# A minibinder against the histidine-bearing strand of a STAS domain

A histidine on an exposed β-strand marks the binding site on this target, a STAS domain-containing protein from Cytophagales. The binder is a 94-residue miniprotein. Every structure and binding effect described here is computed, not measured.

Target sequence: MADTFLLLVFPMRTLTIHLGGHRDCMGLSLRGGCTSPADAAHLEQAINQLLVRAVPQAWIDCRGLHSLSWLGQQALLQADSKARASSTQLYWCGLSKSLLNELKDSGVSAQLTLCSAADFQGPQFLLASATA

Starting binder: SENEEVGIKIEPVPGSDLYILALYFIDKKTGKPLISSQGVTKEFAKFIKKMLEKLPNGKLSEKQKERLKKEIFGDFSQEEVQKELVKILEEALQ

A model of the two together, with the target as the first chain:
């Protein structure tokens, strides 16, 4: 009941993306959830913007990512596949243990390059403040 | 600074009634972007587009651009960003 009222009064939370960097140090920070077709399309648009930079690697900060639907997991996989096709290696950093287990169960994690939040080598100003 | 570009962009999401609100900062010397983007309702997007169309010369003041930069570099909630954007635009239209 209360959760239903929150959805009716407030807009559903959508994916927030910070994209940024310089010359050869590019990244994204994903915050919130990637659960709807609109979230997936939003991620795709951000990845397309990133890939125009033609960098050999980019860093994806996932410390603020709290939920993934099956559609969201497919969006991550498609983003990684598109990047590889453009000769860009993506590093997916700081996924929660819960999300890592979901990606492992679906088999998606085997196709991603995963690393800890501490291994993030992208622009430091992109890091989600929700991480300590 | 004349070496910086700050702005607002709204793009539709194909096949959806949601729009992407993007606030951007570009360092003109390096061309390096910082973009903060979020999904917004169609109603909010139309409201923001109307305000943008009414801006004198289509421009924000340097003080207003500095406020927008704080939203881009910050870790504010989507609601906080939307409210601040509306305040900036309302002030720009007075």
């Amino acid at each position: 009941m209360a959760d239903t009222f929150l959805l009716l009064v407030f807009p559903m939370r959508t994916l927030t993306i910070h994209l940024g960097g310089h010359r050869d140090c590019m990244g994204l920070s994903l915050r919130g959830g990637c659960t709807s077709p609109a979230d997936a399309a939003h991620l795709e648009q951000a990845i397309n913007q990133l890939l125009v930079r033609a960098v050999p690697q980019a860093w994806i900060d996932c410390r603020g990512l709290h939920s993934l639907s099956w559609l969201g997991q497919q969006a991550l996989l498609q983003a990684d596949s598109k990047a590889r096709a453009s000769s860009t290696q993506l590093y997916w950093c700081g996924l929660s243990k819960s999300l890592l287990n979901e990606l492992k169960d679906s088999g998606v994690s085997a196709q991603l390059t995963l690393c800890s939040a501490a291994d993030f080598q992208g622009p430091q100003f992109l890091l989600a403040s929700a991480t300590a | 600074s004349e070496n910086e570009e700050v702005g607002i962009k709204i793009e539709p999401v194909p096949g959806s009634d949601l729009y992407i609100l993007a606030l951007y900062f570009i360092d003109k010397k390096t061309g390096k972007p910082l973009i903060s983007s979020q999904g917004v309702t169609k109603e909010f997007a139309k409201f923001i587009k109307k305000m943008l169309e009414k801006l004198p010369n289509g421009k924000l003041s340097e003080k207003q651009k500095e406020r927008l930069k704080k939203e881009i570099f910050g870790d504010f909630s989507q609601e906080e960003v939307q409210k601040e954007l509306v305040k900036i635009l309302e002030e720009a239209l007075q």

That histidine, target His18, hydrogen-bonds to Ser36 in the binder's third strand. Along this strand, binder Pro33, Ile35 and Ser37 pair through the backbone with target Gly21, Leu19 and Ile17. A target helix carrying Ala38 and His42 flanks the pairing. Each step is compared with the parent, the best design up to that point.

## The paired strand and its flanks

The first step changes binder Lys32 to Ser, Ile35 to Leu and Thr41 to Met. Lys32 rests against target His22, Ile35 pairs with target Leu19, and Thr41, in a loop, has no regular partner. In this model, the edits appear to leave the binder far worse at binding the target. No reliable complex emerges, and no single edit can be blamed.

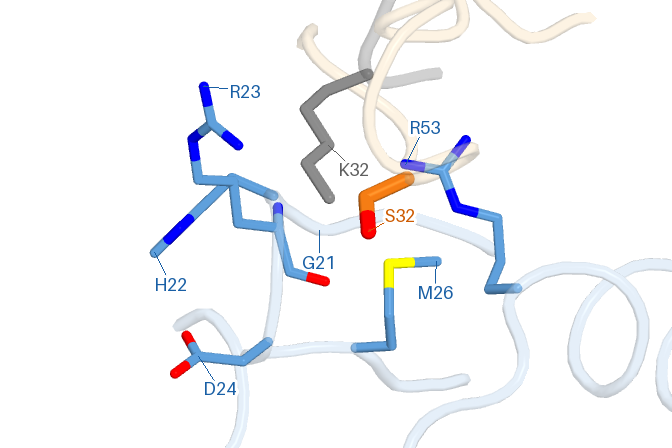
Lys32 to Ser, overlaid on the parent's pose, with the old side chain gray, the new one orange and target residues, including His22, blue. The close-ups each come from a single predicted structure, whose polar contacts are dashed; some don't hold up in repeat predictions, and the text doesn't count them.

The next step changes binder Ile20 to Gly, Asp75 to Asn and Gln78 to Tyr. Ile20, in the second strand, touches target His42; Asp75, in a loop, forms a salt bridge with target Arg31; and Gln78, in the third helix, hydrogen-bonds to target Thr14 and Thr16. The predicted effect on binding is strongly unfavorable, and the binder's placement becomes uncertain. Lost packing, lost charge and added bulk could each contribute.

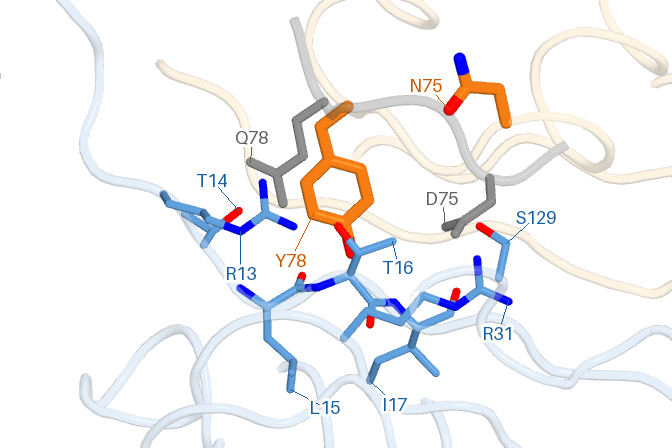
Gln78 to Tyr and Asp75 to Asn, overlaid on the parent's pose near target Thr14, Thr16 and Arg31.

Binder Ser37 to Gln alters a strand residue that hydrogen-bonds to target His42 and the backbone of target Ile17. Should this edit be made, recognition of the target is expected to deteriorate sharply. The variant has no dependable docked arrangement. Serine's short hydroxyl probably reaches partners close to the strand that a longer amide overshoots.

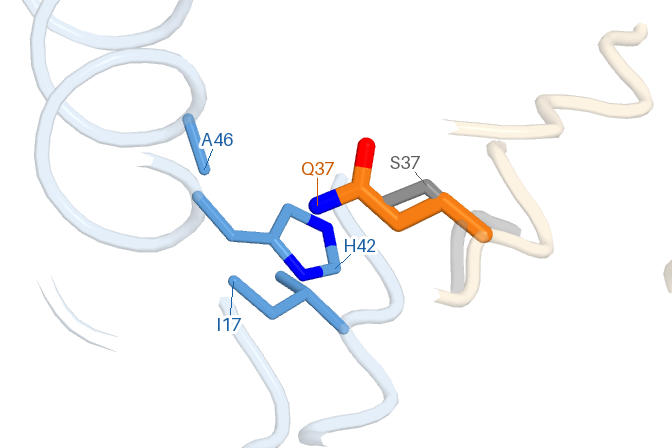
Ser37 to Gln, overlaid on the parent's pose beside target Ile17, His42 and Ala46.

Binder Leu18 to Trp, Ile20 to Gln and Gly74 to Gln come together. Leu18, in a loop, lies against target Ala38, Ile20 meets target His42, and Gly74 grazes target His18 and Arg31. Once these edits are introduced, the design becomes a much weaker binder by prediction. Its position is unresolved, although disturbed nonpolar packing against the target helix is one plausible cause.

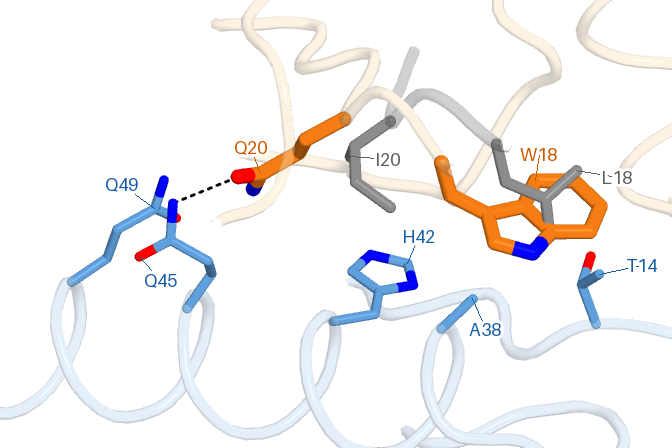
Leu18 to Trp and Ile20 to Gln, with target Ala38, His42 and Gln45.

Another step combines binder Leu18 to Glu, beside target Ala38, with Ile35 to Leu, opposite target Leu19. In this model, the pair appears to leave the binder far worse at binding. Both contacts persist, so they do not explain the loss. A charge beside alanine, or the removal of a strand-favoring β-branched residue, may be costly.

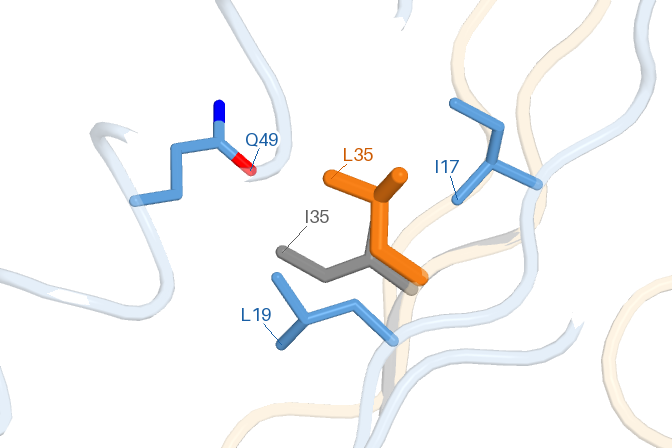
Ile35 to Leu, with target Ile17, Leu19 and Gln49.

Binder Gln78 to Trp, made alone, replaces the amide that hydrogen-bonds to target Thr14 and Thr16. Its computed effect on binding is strongly unfavorable, and the binder cannot be placed with confidence. A large, rigid ring may fit poorly against these threonines. The starting design remains the parent.

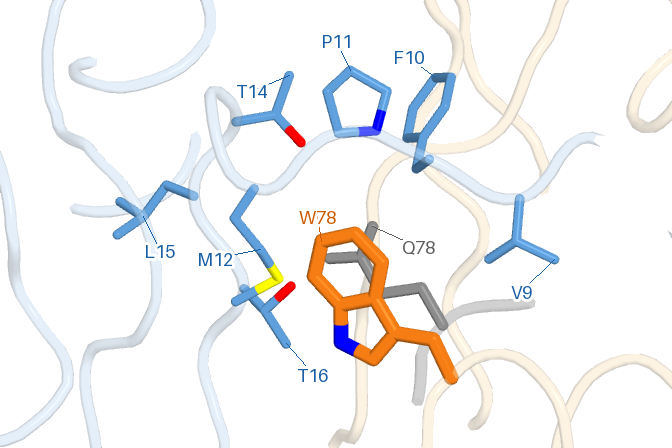
Gln78 to Trp, with target Met12, Thr14 and Thr16.

Binder Leu18 to His, Ile20 to Val and Asp75 to Leu alter the partners of target Ala38, His42 and Arg31, respectively. With these edits, recognition is predicted to deteriorate greatly, and no trustworthy pose results. Leucine cannot form the salt bridge, but that loss is inseparable here from the changes facing the target helix.

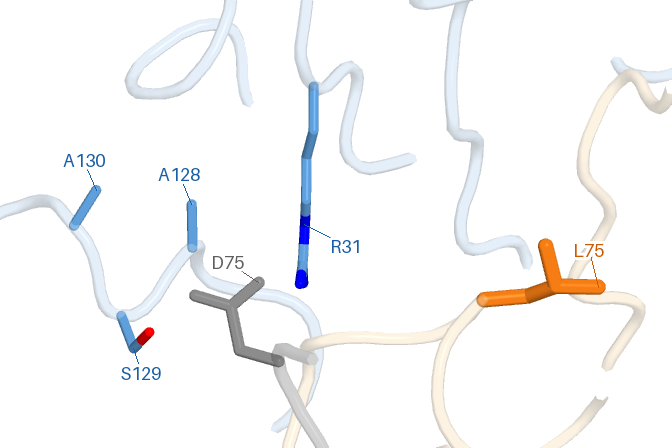
Asp75 to Leu, overlaid on the parent's pose near target Arg31 and Ser129.

## The strand ends and neighboring helices

Binder Gly39 to Leu adds a side chain at the end of the third strand, where glycine's backbone hydrogen-bonds to target Thr14. Once it is introduced, the design becomes a much tighter binder in the model and takes over as parent.

Leu39 packs against target Thr14, Ala38, Asp39 and His42, probably filling space that glycine leaves empty. Binder Tyr24 gains a hydrogen bond to target Gln49, and binder Phe73 reaches target His18. These gains evidently outweigh losses elsewhere, including binder Leu18's contact with target Ala38.

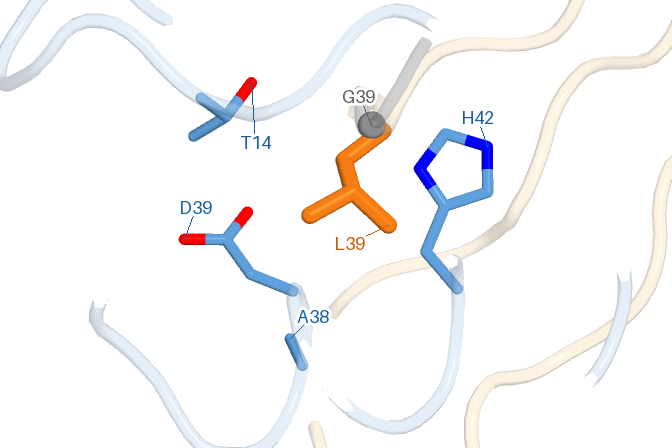
Gly39 to Leu, with target Thr14, Ala38, Asp39 and His42.

The following step changes binder Phe73 to Tyr, Gln82 to Lys and Lys83 to Gln. Phe73, in the second helix, touches target His18, while the others sit in the third helix without lasting contacts. In this model, the binder appears no better or worse at binding, so the parent stays. Tyr73 lies against target Phe125 and binder Tyr24 loses its bond to the target, suggesting a rearrangement with little net value.

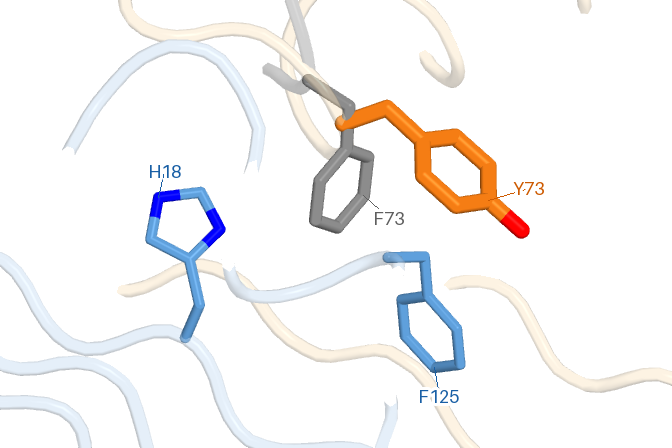
Phe73 to Tyr, with target His18 and Phe125.

Binder Lys32 to Met and Leu39 to Ala alter both ends of the strand, where Lys32 meets target His22 and Leu39 sits between target Thr14 and the target helix. The predicted effect on binding is unfavorable. Met32 keeps its contact, but Ala39 only brushes the target, and new contacts near the target's N-terminus do not compensate. Lost leucine packing is the likelier cause, though the edits are not tested separately.

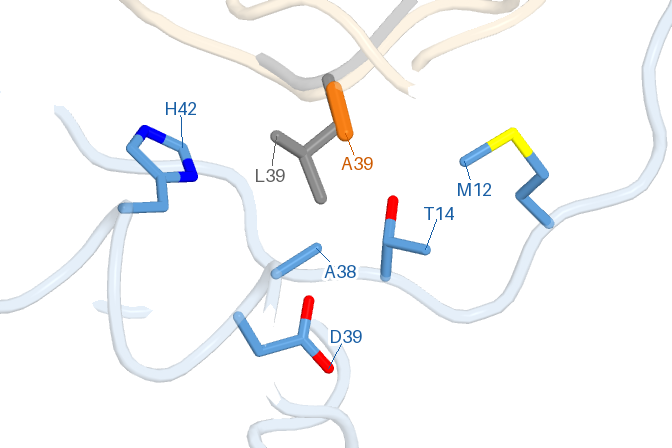
Leu39 to Ala, with target Thr14, Ala38, Asp39 and His42.

Binder Pro33 to Phe is paired with Ile72 to Trp. Pro33 lies against target Leu19 and Arg53, while Ile72, in the second helix, scarcely reaches target His18. Should these edits be made, recognition is expected to improve, and both pass into the new parent.

Phe33 keeps proline's partners, also covers target Gly20, Gly21 and Met26, and shares a backbone hydrogen bond with Gly21. Trp72 remains marginal. The contacts point toward Phe33, since glycines leave backbone exposed for a flat ring to lie on, but this step does not isolate it.

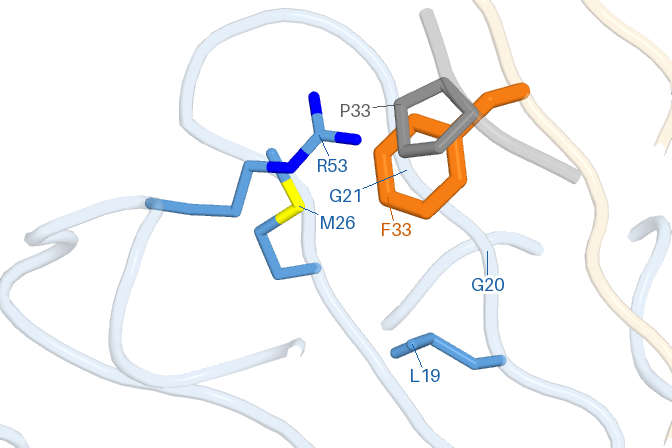
Pro33 to Phe, with target Leu19, Gly20, Gly21, Met26 and Arg53.

## Both faces of the strand

Binder Lys32 to Asn, Phe33 to Ile and Ser37 to Phe are tested together. In the parent, Lys32 touches target His22 and Phe125, Phe33 covers the target's glycine pair, and Ser37 hydrogen-bonds to target His42. With the edits in place, the design becomes a weaker binder by prediction.

Ile33 no longer packs over the glycines. Phe37 keeps the backbone pairing and spreads across target Ile17, Leu19, His42, Ala46 and Gln49, but gives up the bond to His42. The added packing apparently fails to repay what the step removes.

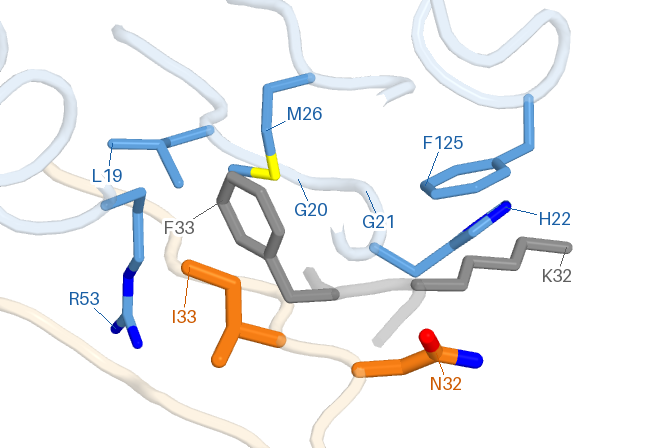
Phe33 to Ile and Lys32 to Asn, with target Gly20, Gly21, His22 and Phe125.

On the other face, binder Leu34 to Tyr and Ser36 to Thr are combined with Gln78 to Trp in the third helix. Leu34 touches target Phe125, Ser36 bonds to target His18, and Gln78 bonds to target Thr14 and Thr16. The modelled effect on binding is unfavorable.

Tyr34 and Thr36 both hydrogen-bond to target His18 and pack against it, whereas Trp78 finds no stable partner. Given its result alone in an earlier parent, the tryptophan may be responsible, leaving the merit of the strand edits unknown.

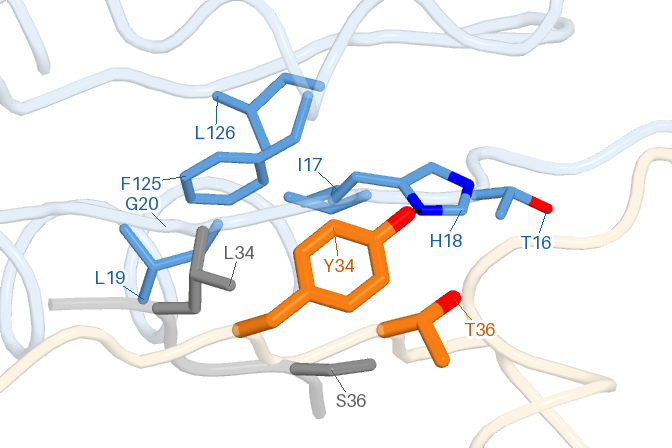
Leu34 to Tyr and Ser36 to Thr, with target His18, Phe125 and Leu126.

## The rim of the interface

Binder Lys32 to Ala and Phe47 to Leu accompany Trp72 to Ile, which restores the starting residue. Lys32 contacts target His22 and Phe125, Phe47 in the first helix has no consistent partner, and Trp72 skims target His18. In this model, the edits appear to leave the binder better at binding, and all are carried forward.

Ala32 still touches target His22, Leu47 grazes target Phe5, and the Ile72 backbone hydrogen-bonds to target His18. Binder Leu34 and Ser36 now pack against that histidine, while binder Phe73 shifts to target Phe125. Smaller side chains may let the binder settle around His18, but the credit belongs to the set.

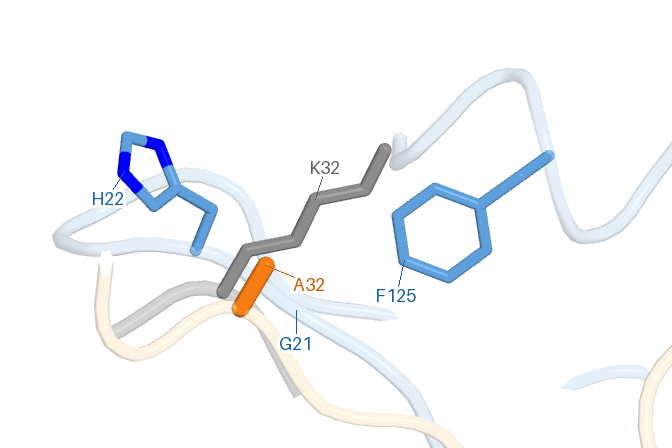
Lys32 to Ala, with target Gly21, His22 and Phe125.

Binder Gln78 to Val again replaces the hydrogen-bonding partner of target Thr14 and Thr16. Its predicted effect on binding is essentially null, and the parent keeps glutamine. Val78 makes only glancing contact with the threonines. The bonds thus seem dispensable in this parent, which suggests that aromatic bulk is the difficulty in earlier edits here.

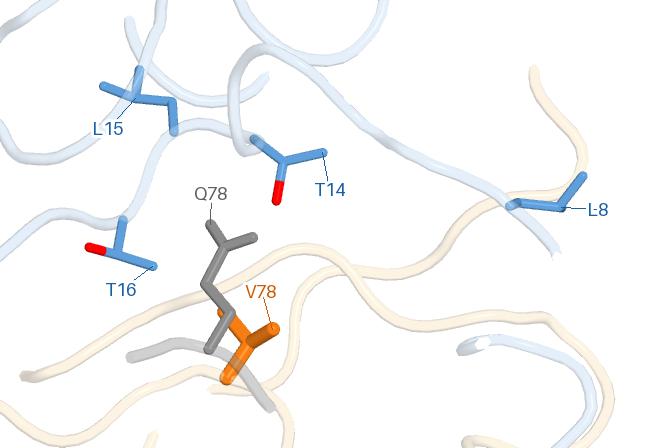
Gln78 to Val, with target Thr14, Leu15 and Thr16.

Binder Lys83 to Arg exchanges one positive side chain for another, where lysine just reaches target Leu7. With this edit, recognition is expected to continue about unaltered, and the parent is retained. Arg83 holds no persistent contact, consistent with a position at the margin of the site.

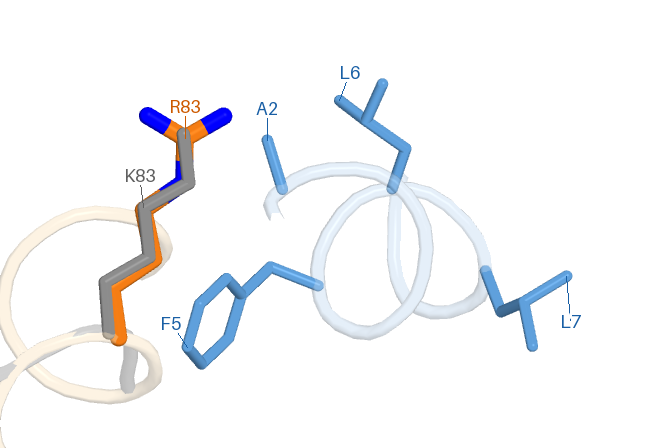
Lys83 to Arg, with target Phe5, Leu6 and Leu7.

Binder Ala32 to Thr places a branched, polar residue where alanine meets target His22. Once it is introduced, the design is predicted to be neither an appreciably tighter nor a weaker binder, so alanine stays. Thr32 leans on target Phe125 instead, probably trading one modest contact for another.

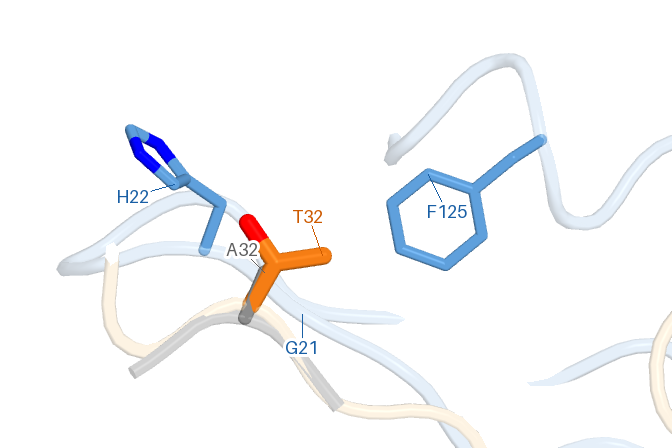
Ala32 to Thr, with target Gly21, His22 and Phe125.

## What the target wants from a binder

The best design carries Lys32 to Ala, Pro33 to Phe, Gly39 to Leu and Phe47 to Leu. Its predicted binding is far better than that of the start, and its interface is modelled with confidence.

Best binder: SENEEVGIKIEPVPGSDLYILALYFIDKKTGAFLISSQLVTKEFAKLIKKMLEKLPNGKLSEKQKERLKKEIFGDFSQEEVQKELVKILEEALQ

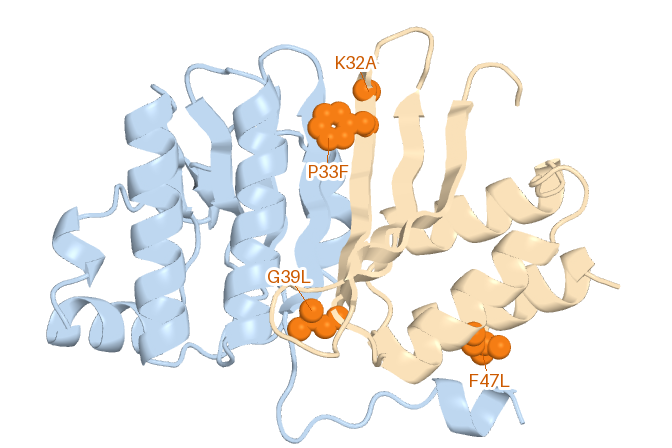
The whole final complex, with the target pale blue, the binder pale orange and side chains that differ from the start as orange spheres.

The predictions favor a binder strand that pairs with target Ile17, Leu19 and Gly21 and carries a substantial nonpolar side chain near each end. Leucine at binder position 39, against the target helix, has the clearest support. Phenylalanine at 33, over the target's glycines, is supported by combined edits. Between them, binder Ser37 bonds to target His42, while binder Leu34, Ser36 and the Ile72 backbone surround target His18. A small residue suffices at binder position 32, glutamine or valine serves at 78, and 83 shows little preference.

The predictions also favor keeping binder Leu18, Ile20, Ile35 and the Asp75 salt bridge to target Arg31, although these are only ever edited alongside other positions. They disfavor variants with a very small residue at binder position 39, a large one in place of Ser37, or an aromatic ring at 78.